# Recognition of L-threonylcarbamoyladenylate synthase by a nanobody

An arginine on a β-strand marks this site on L-threonylcarbamoyladenylate synthase from Mycobacteriales. It places a positive charge beside a hydrophobic patch, facing the loops of a nanobody binder.

Target sequence: MSRTVDATDPQNREAALDTAANAVKGGRLVVLPTDTVYGIGCDAFDNEAVAALLRAKGRGPDMPVPVLVPSWTTIQGLVREYTYNMRKLVEAFWPGGLSMVVHQAPSLPWNLGDTRGTVMLRMPNQPIALELLERTGPMAVSSANISGQPPATNVQMAEDQLGADVTTYIDGGEAHHGVASTIVDLSSGRPRILREGAATTERVAEVLGMSSAELRGDV

Starting nanobody: QVQLVESGGGLVQPGGSLRLSCVDSRSPISGKDANWYRQAPGKERELVAALEFEGRISYADSVKGRFTISRDNAKNTVYLQMRDLKPEDTAVYYCNLYDPRTYTPTPWGQGTQVTVSS

In silico complex, binder last:
Amino acid sequence: MSRTVDATDPQNREAALDTAANAVKGGRLVVLPTDTVYGIGCDAFDNEAVAALLRAKGRGPDMPVPVLVPSWTTIQGLVREYTYNMRKLVEAFWPGGLSMVVHQAPSLPWNLGDTRGTVMLRMPNQPIALELLERTGPMAVSSANISGQPPATNVQMAEDQLGADVTTYIDGGEAHHGVASTIVDLSSGRPRILREGAATTERVAEVLGMSSAELRGDV
Amino acid sequence: QVQLVESGGGLVQPGGSLRLSCVDSRSPISGKDANWYRQAPGKERELVAALEFEGRISYADSVKGRFTISRDNAKNTVYLQMRDLKPEDTAVYYCNLYDPRTYTPTPWGQGTQVTVSS
């Protein structure tokens, strides 16, 4: 039986987040607000939970699940090498709408799909999500919708699609529409922008000390 | 080796409409993020619309409410419906795909010219 917990009420917020965190630690799926749309998430290190997340969305392992983190310090244990370029991006854009594709640390006991030794990492700019992540550690999170249907902007839309597959729905109110995250690949030599979103190519290039053409792969 | 082909541009009066198409003849578009960019003379390429593979849509502020991005997986085509066109929309329009399975963006195509003038 799924439940909805109200994280908008300050008197109930801690209990709501503790309930959701216990579900995550127990290997269950939760729905949480993010800085764009609602997400469906689980413990990134629970391989059965990640498989259940993919099944609930109707998608295969060929589309790996990104990982949300509570802080930049969390990523030092998740990556093969914490590079100067990663630090520059984190300092300029996190929490916020920039995702990094990086080589994962070699011995991590997780299976996020067919990642080929990489992981996509982001620290979301959403207080309820960050408070949950502080309790749970890194979470695998995708948009809260069945693949091909509209992403959820409130908990009711998420419940209408995902139903009993999710143990706990965290009500954080109406999600504000945001621009999709920018994706920067740091796993293949020179940094490369894969998708421009909230952080423009020009601004990312400035932070990295590159030209926009270099960052796009135009030169 | 795959190239996207953009089409549907042309000369149109202010307030007019155009529908741009982007076709990939070698690979399915399903499961990929689809983006439209534009580049006006003397300016850098800028993102105007994005449709993520999971269904999230976003637009640049300058086109919000006037442009609509969509896709038809059966026709393997991405569309940009442009309405209420203004002279500042004059640019070469490019589509681009990003494949989350391989972290591979497509190479840029030739683009399609949109010219808005009275």

All structures and effects on binding here are computed, not measured. Numbering is sequential along each chain and follows no antibody scheme.

That arginine, target Arg195, initially forms a salt bridge with binder Asp33. Each variant makes substitutions in the parent sequence, meaning the best nanobody so far, and replaces it only if the modelled interface improves.

## The strand around Arg195

With p.Asp33Arg/p.Glu54Asp/p.Tyr103His, the modelled interface deteriorates. In the parent, CDR1 Asp33 pairs with target Arg195, CDR2 Glu54 with target Lys57 and Arg59, and CDR3 Tyr103 rests on target Val101, Met120 and Leu194. The variant cannot be placed reliably. Repulsion between arginines is plausible, but the three substitutions cannot be separated.

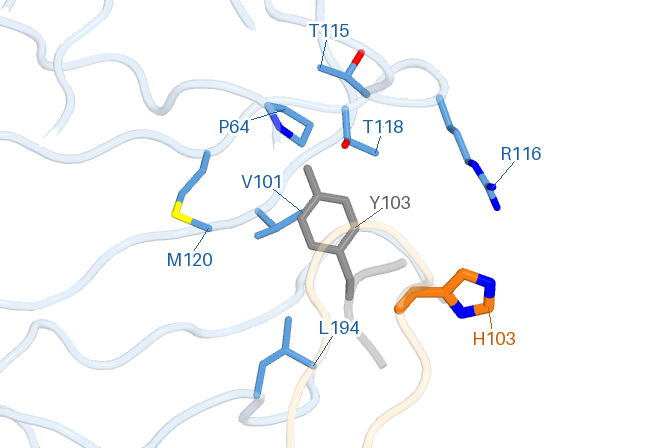
Binder p.Tyr103His is laid onto the parent pose near target Val101, Met120 and Leu194, with the old side chain gray, the new orange and target residues blue. Each close-up shows one of several predicted models, with close polar atoms joined by dashes; the text goes by what most predictions agree on, which may be fewer bonds.

The CDR3 substitution p.Pro105Arg improves the modelled interface and is carried forward. Arginine keeps proline's packing against target Leu194 and adds hydrogen bonds to the backbone of target Ile193 and Arg216, although binder Tyr103 leaves Leu194. The gain may come from a longer side chain that, unlike proline, can donate hydrogen bonds.

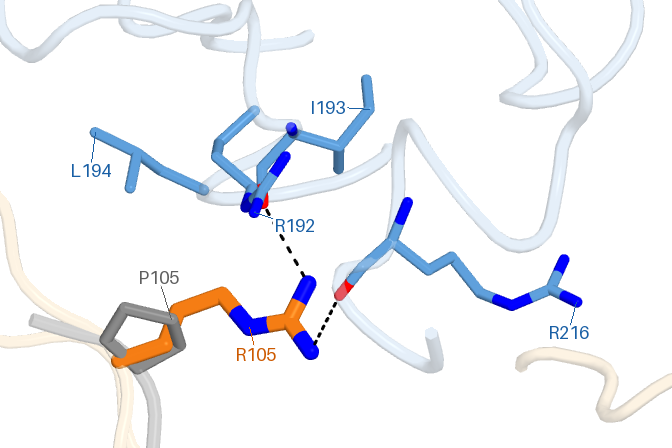
Binder p.Pro105Arg is shown with target Ile193, Leu194 and Arg216.

## The target's loops and hydrophobic patch

The modelled interface deteriorates with p.Arg56Lys/p.Tyr98Asn. The parent's CDR2 Arg56 lies against target loop residues Val37 and Ala180, while CDR3 Tyr98 covers target strand residues Ile183 and Leu194. No dependable pose emerges, and either smaller replacement could sacrifice packing.

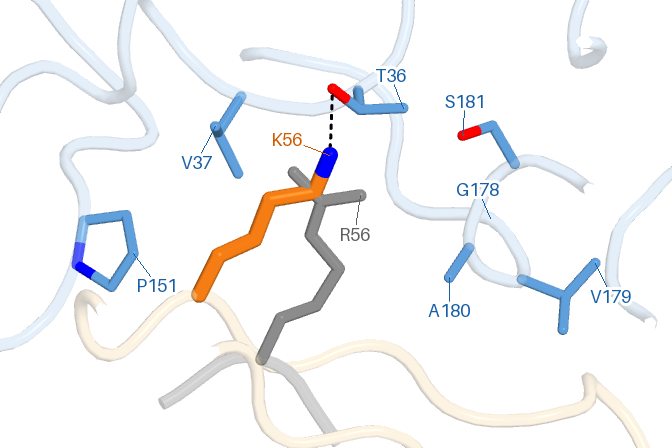
Binder p.Arg56Lys appears beside target Val37, Pro151 and Ala180.

For p.Arg56Phe/p.Tyr103Phe/p.Arg105Lys, the modelled interface deteriorates sharply. The variant replaces the side chain facing target Val37 and Ala180, removes the hydroxyl from the ring on target Val101 and Met120, and shortens the donor to the target backbone. Its placement is uncertain, and the contacts do not single out a cause.

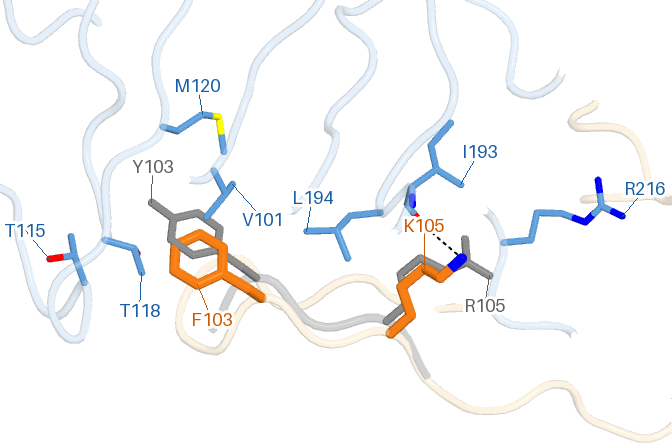
Binder p.Tyr103Phe/p.Arg105Lys is shown with target Val101, Met120, Ile193 and Arg216.

On its own, p.Glu54Asp causes a large deterioration of the modelled interface. Binder Glu54 forms salt bridges with target Lys57 and Arg59 and a hydrogen bond to target Ser143, whereas the aspartate variant finds no reliable pose. Aspartate keeps the charge but is one methylene shorter, suggesting that reach or geometry matters in this parent.

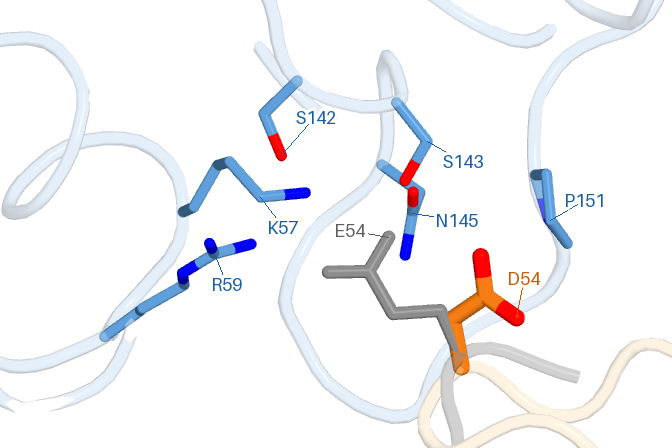
Binder p.Glu54Asp is drawn among target Lys57, Arg59 and Ser143.

With p.Phe53Met/p.Arg101Met/p.Tyr103Phe, the modelled interface again deteriorates markedly. In the parent, CDR2 Phe53 contacts target Arg59 and Met63, CDR3 Arg101 contacts target Asp62 and Met63, and Tyr103 covers target Val101 and Met120. An aromatic ring, a charge and a hydroxyl disappear together, and no trustworthy arrangement remains to show which matters.

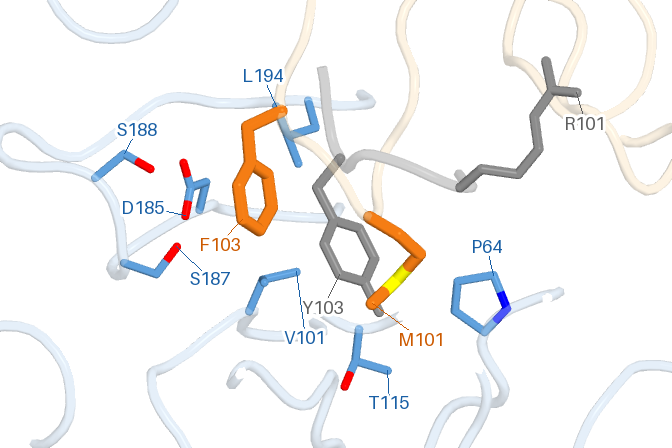
Binder p.Arg101Met/p.Tyr103Phe appears with target Pro64, Val101 and Leu194.

The pair p.Arg101Val/p.Tyr103Arg makes the modelled interface deteriorate severely. The new contacts are uncertain. Valine may be too short to reach target Asp62 and Met63, and a charged arginine probably suits nonpolar target Val101 and Met120 less well than a ring does.

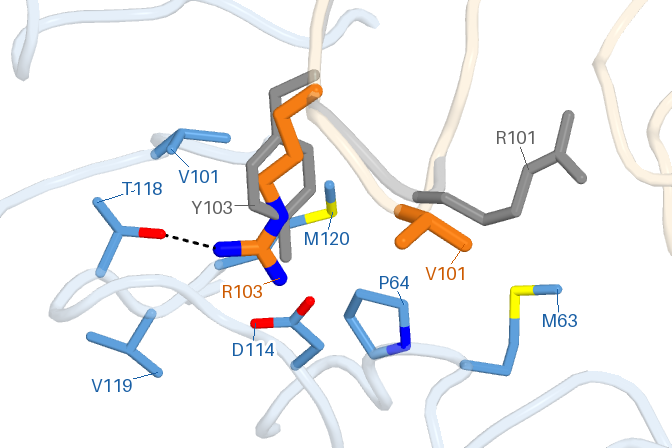
Binder p.Arg101Val/p.Tyr103Arg is shown near target Met63, Val101 and Met120.

## The surface around Ala180 and its neighbours

The modelled interface improves with p.Glu52Trp/p.Arg56Met, and both CDR2 substitutions enter the parent sequence. Binder position 52 trades a salt bridge with target Arg195 for tryptophan packing against target Val179, Ala180, Arg195 and Gly197. Binder Met56 keeps the contacts with target Val37 and Ala180 and adds Pro151 and Gly178. Together they probably cover these largely nonpolar loops better.

Binder Glu54 also shifts: it exchanges its salt bridges to target Lys57 and Arg59 for pairing with Arg195, and touches Ser143 without the hydrogen bond. Its original bonds therefore appear replaceable. Binder Arg101 gains a backbone hydrogen bond with target Arg116.

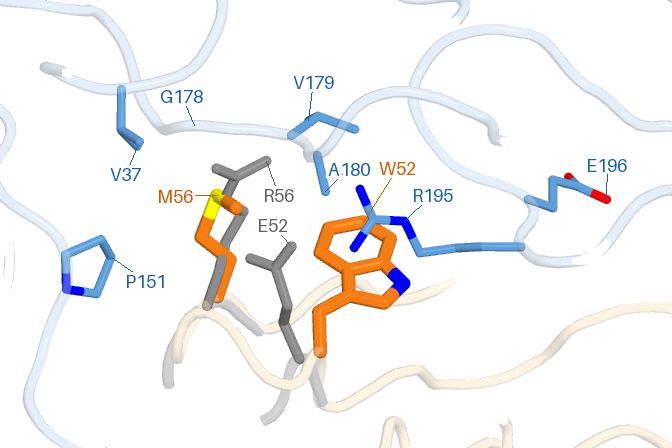
Binder p.Glu52Trp/p.Arg56Met is drawn with target Val37, Pro151, Val179, Ala180 and Arg195.

Under p.Met56Arg/p.Tyr98Leu/p.Thr102Glu, the modelled interface deteriorates greatly. Charge returns to the position facing target Val37 and Pro151, the ring over target Ile183 and Leu194 is removed, and CDR3 Thr102, which grazes target Arg116, becomes acidic. Lost packing is a reasonable guess, though the variant has no credible pose to confirm it.

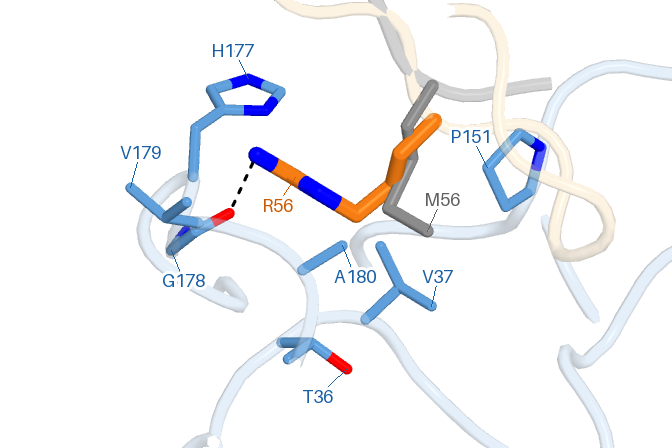
Binder p.Met56Arg appears near target Val37, Pro151, Gly178 and Ala180.

The variant p.Asp33Ser/p.Gly55Lys/p.Tyr98Asp also shows a steep deterioration of the modelled interface. It removes the CDR1 charge paired with target Arg195, enlarges a CDR2 glycine that brushes target Pro151, and swaps the ring on target Ile183 and Leu194 for a carboxylate. Any of these could explain why its placement is unresolved.

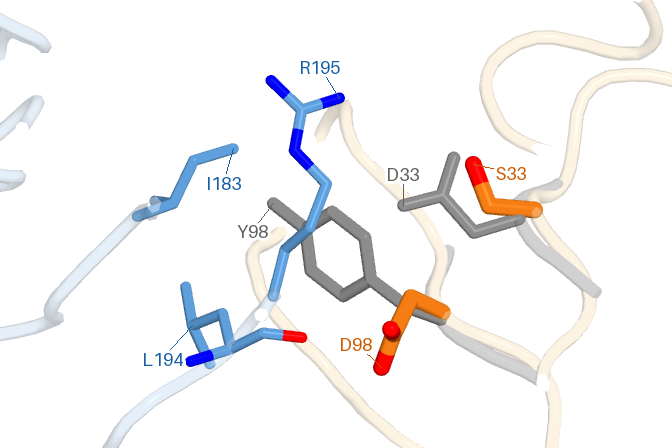
Binder p.Asp33Ser/p.Tyr98Asp is laid onto the parent pose beside target Ile183, Leu194 and Arg195.

## The rim of the interface

With p.Ser58Asn, the modelled interface improves, giving a new parent. This CDR2 serine has no persistent target contact, and asparagine only skims target Val179, while binder Met56 loses target Gly178. These small shifts do not explain the gain.

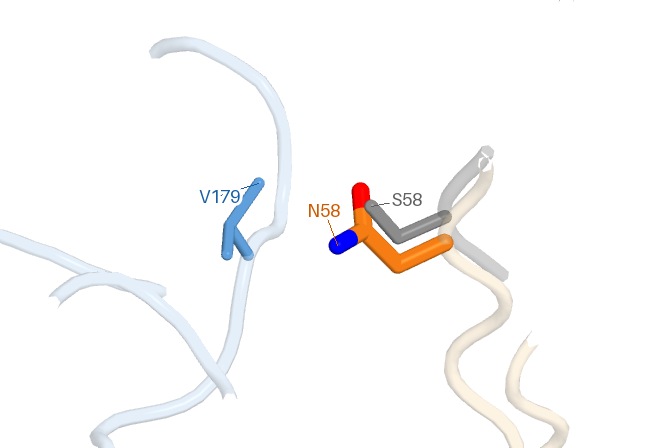
Binder p.Ser58Asn is shown beside target Val179.

The substitution p.Thr102Gly leaves the modelled interface essentially unchanged and is not retained. Either CDR3 residue makes only glancing contact with target Arg116, so the threonine side chain seems to contribute little. Binder Met56 regains target Gly178 without evident benefit.

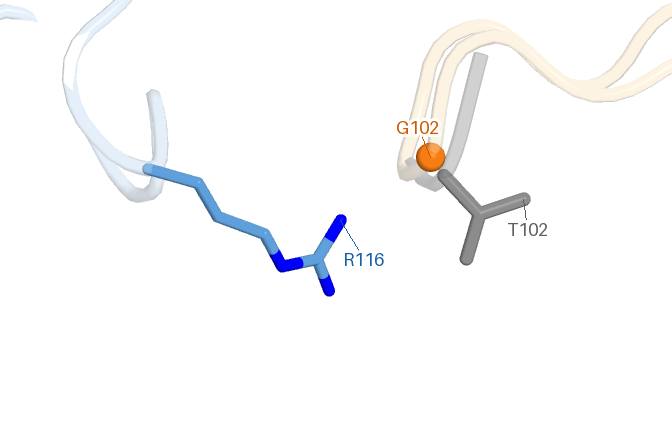
Binder p.Thr102Gly is shown beside target Arg116.

Combining p.Ala34Pro/p.Ile57Thr/p.Thr106Ser improves the modelled interface, and all three are kept. These positions, in CDR1, CDR2 and CDR3 respectively, make no lasting target contact before or after. However, binder Phe53 leaves target Met63 and gains Val37, Ser143 and Pro151, while binder Glu54 loses its packing on target Ser143 and its backbone hydrogen bond with Asn145. An indirect effect on loop shape is plausible, though no single substitution can be credited.

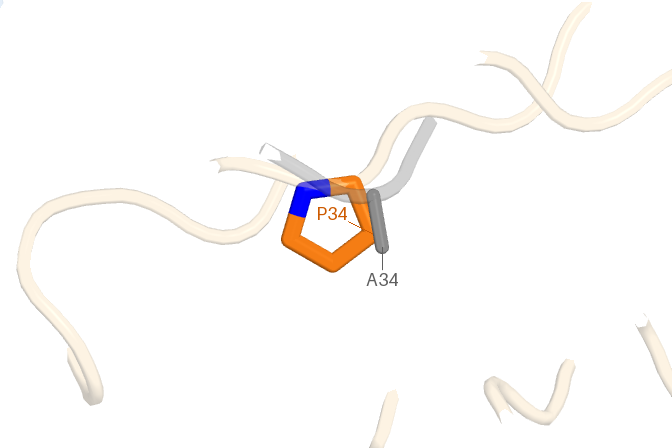
Binder p.Ala34Pro is shown with no target residue close enough to draw.

## From the Gly148 loop to the Leu194 strand

The modelled interface deteriorates strongly with p.Glu54Tyr/p.Arg101Glu/p.Thr104Tyr. In the parent, Glu54 now rests on target Gly148, Arg101 lies against target Met63, and CDR3 Thr104 just reaches target Leu194. The variant cannot be positioned with confidence, perhaps because of the bulky rings or the charge reversal.

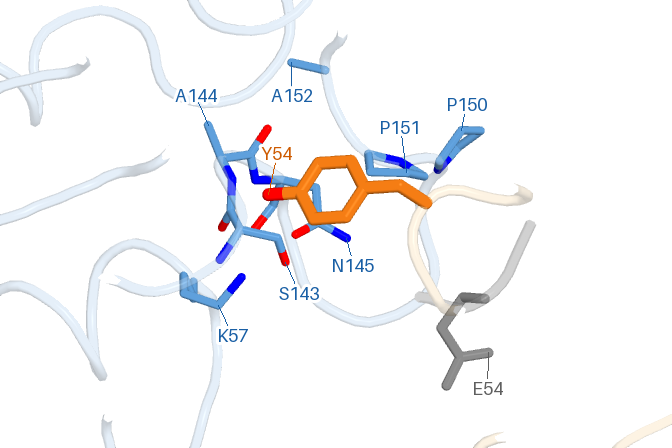
Binder p.Glu54Tyr is laid onto the parent pose near target Ser143, Asn145 and Pro151.

For p.Tyr98Lys/p.Tyr103Glu, deterioration of the modelled interface is likewise large. Binder Tyr98 covers target Ile183, Leu194 and Arg195, and binder Tyr103 covers target Pro64, Val101 and Met120. The charged replacements yield no reliable pose, consistent with the cost of burying charge against mostly hydrophobic residues.

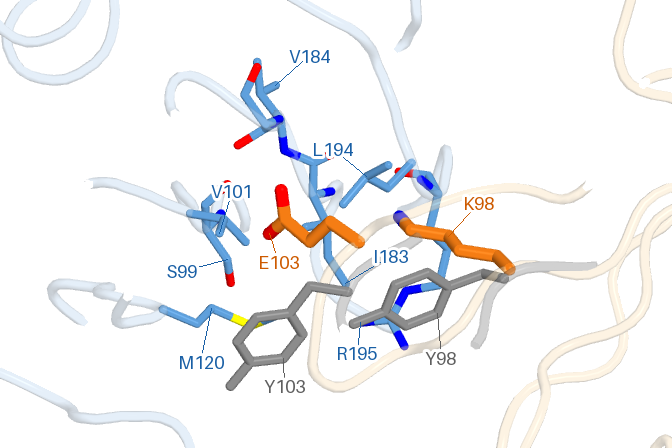
Binder p.Tyr98Lys/p.Tyr103Glu is laid onto the parent pose with target Val101, Met120, Ile183 and Leu194.

With p.Tyr98Leu alone, the modelled interface deteriorates sharply. Tyrosine's packing on target Ile183, Leu194 and Arg195 gives way to an uncertain placement. Hydrophobicity thus seems insufficient here, and the ring's reach, flat face or hydroxyl is probably needed.

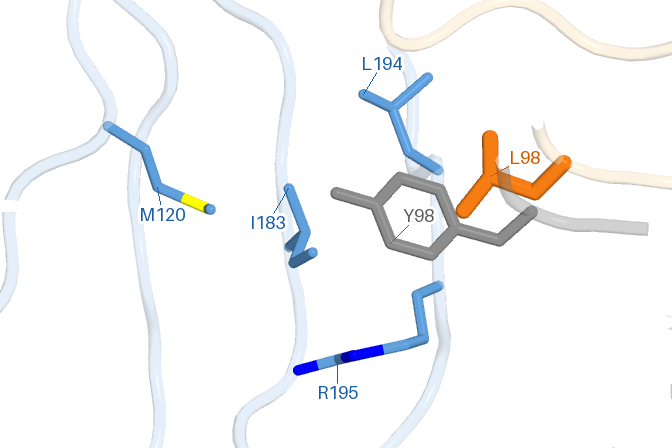
Binder p.Tyr98Leu appears with target Ile183, Leu194 and Arg195.

After p.Arg105Lys, the modelled interface holds about level, and the parent keeps its arginine. Lysine preserves the packing on target Leu194 and the hydrogen bond to the Arg216 backbone, but loses the bond to Ile193. Either long, positive donor appears to serve, so this substitution alone is unlikely to explain the earlier decline of the triple variant containing it.

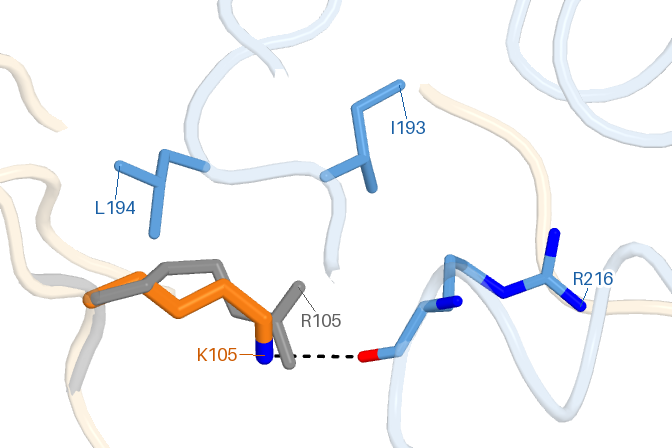
Binder p.Arg105Lys is drawn with target Ile193, Leu194 and Arg216.

## The interface as a whole

The best design carries p.Ala34Pro/p.Glu52Trp/p.Arg56Met/p.Ile57Thr/p.Ser58Asn/p.Pro105Arg/p.Thr106Ser. Its modelled interface is greatly improved over the start and is predicted with confidence.

Final nanobody: QVQLVESGGGLVQPGGSLRLSCVDSRSPISGKDPNWYRQAPGKERELVAALWFEGMTNYADSVKGRFTISRDNAKNTVYLQMRDLKPEDTAVYYCNLYDPRTYTRSPWGQGTQVTVSS

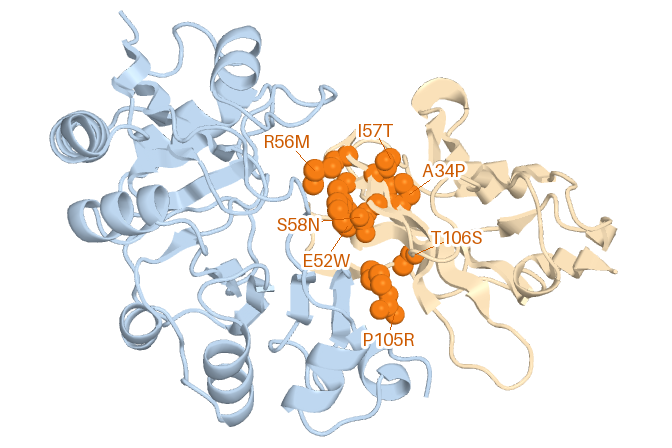
The final complex shows the target in pale blue and the binder in pale orange, with side chains that differ from the start as orange spheres.

The predictions favor a binder that covers the target's hydrophobic strands with Tyr98 and Tyr103, although only Tyr98 is tested alone. Binder position 105 suits arginine or lysine, which can lie along target Leu194 and hydrogen-bond to the nearby backbone. In CDR2, they favor Trp52 and Met56 as a pair, joined by Phe53 on the target loops around Val37, Pro151 and Ala180. The best model also retains salt bridges from binder Asp33 to target Arg195 and from framework Glu44 to target Arg216.

The predictions argue against shortening binder Glu54 to aspartate or exchanging Tyr98 for leucine. Combined substitutions further caution against charge at binder positions 98 and 103 and against replacing Asp33 or Arg101. Binder positions with little target contact can still bring predicted gains, possibly by adjusting how the loops present their side chains.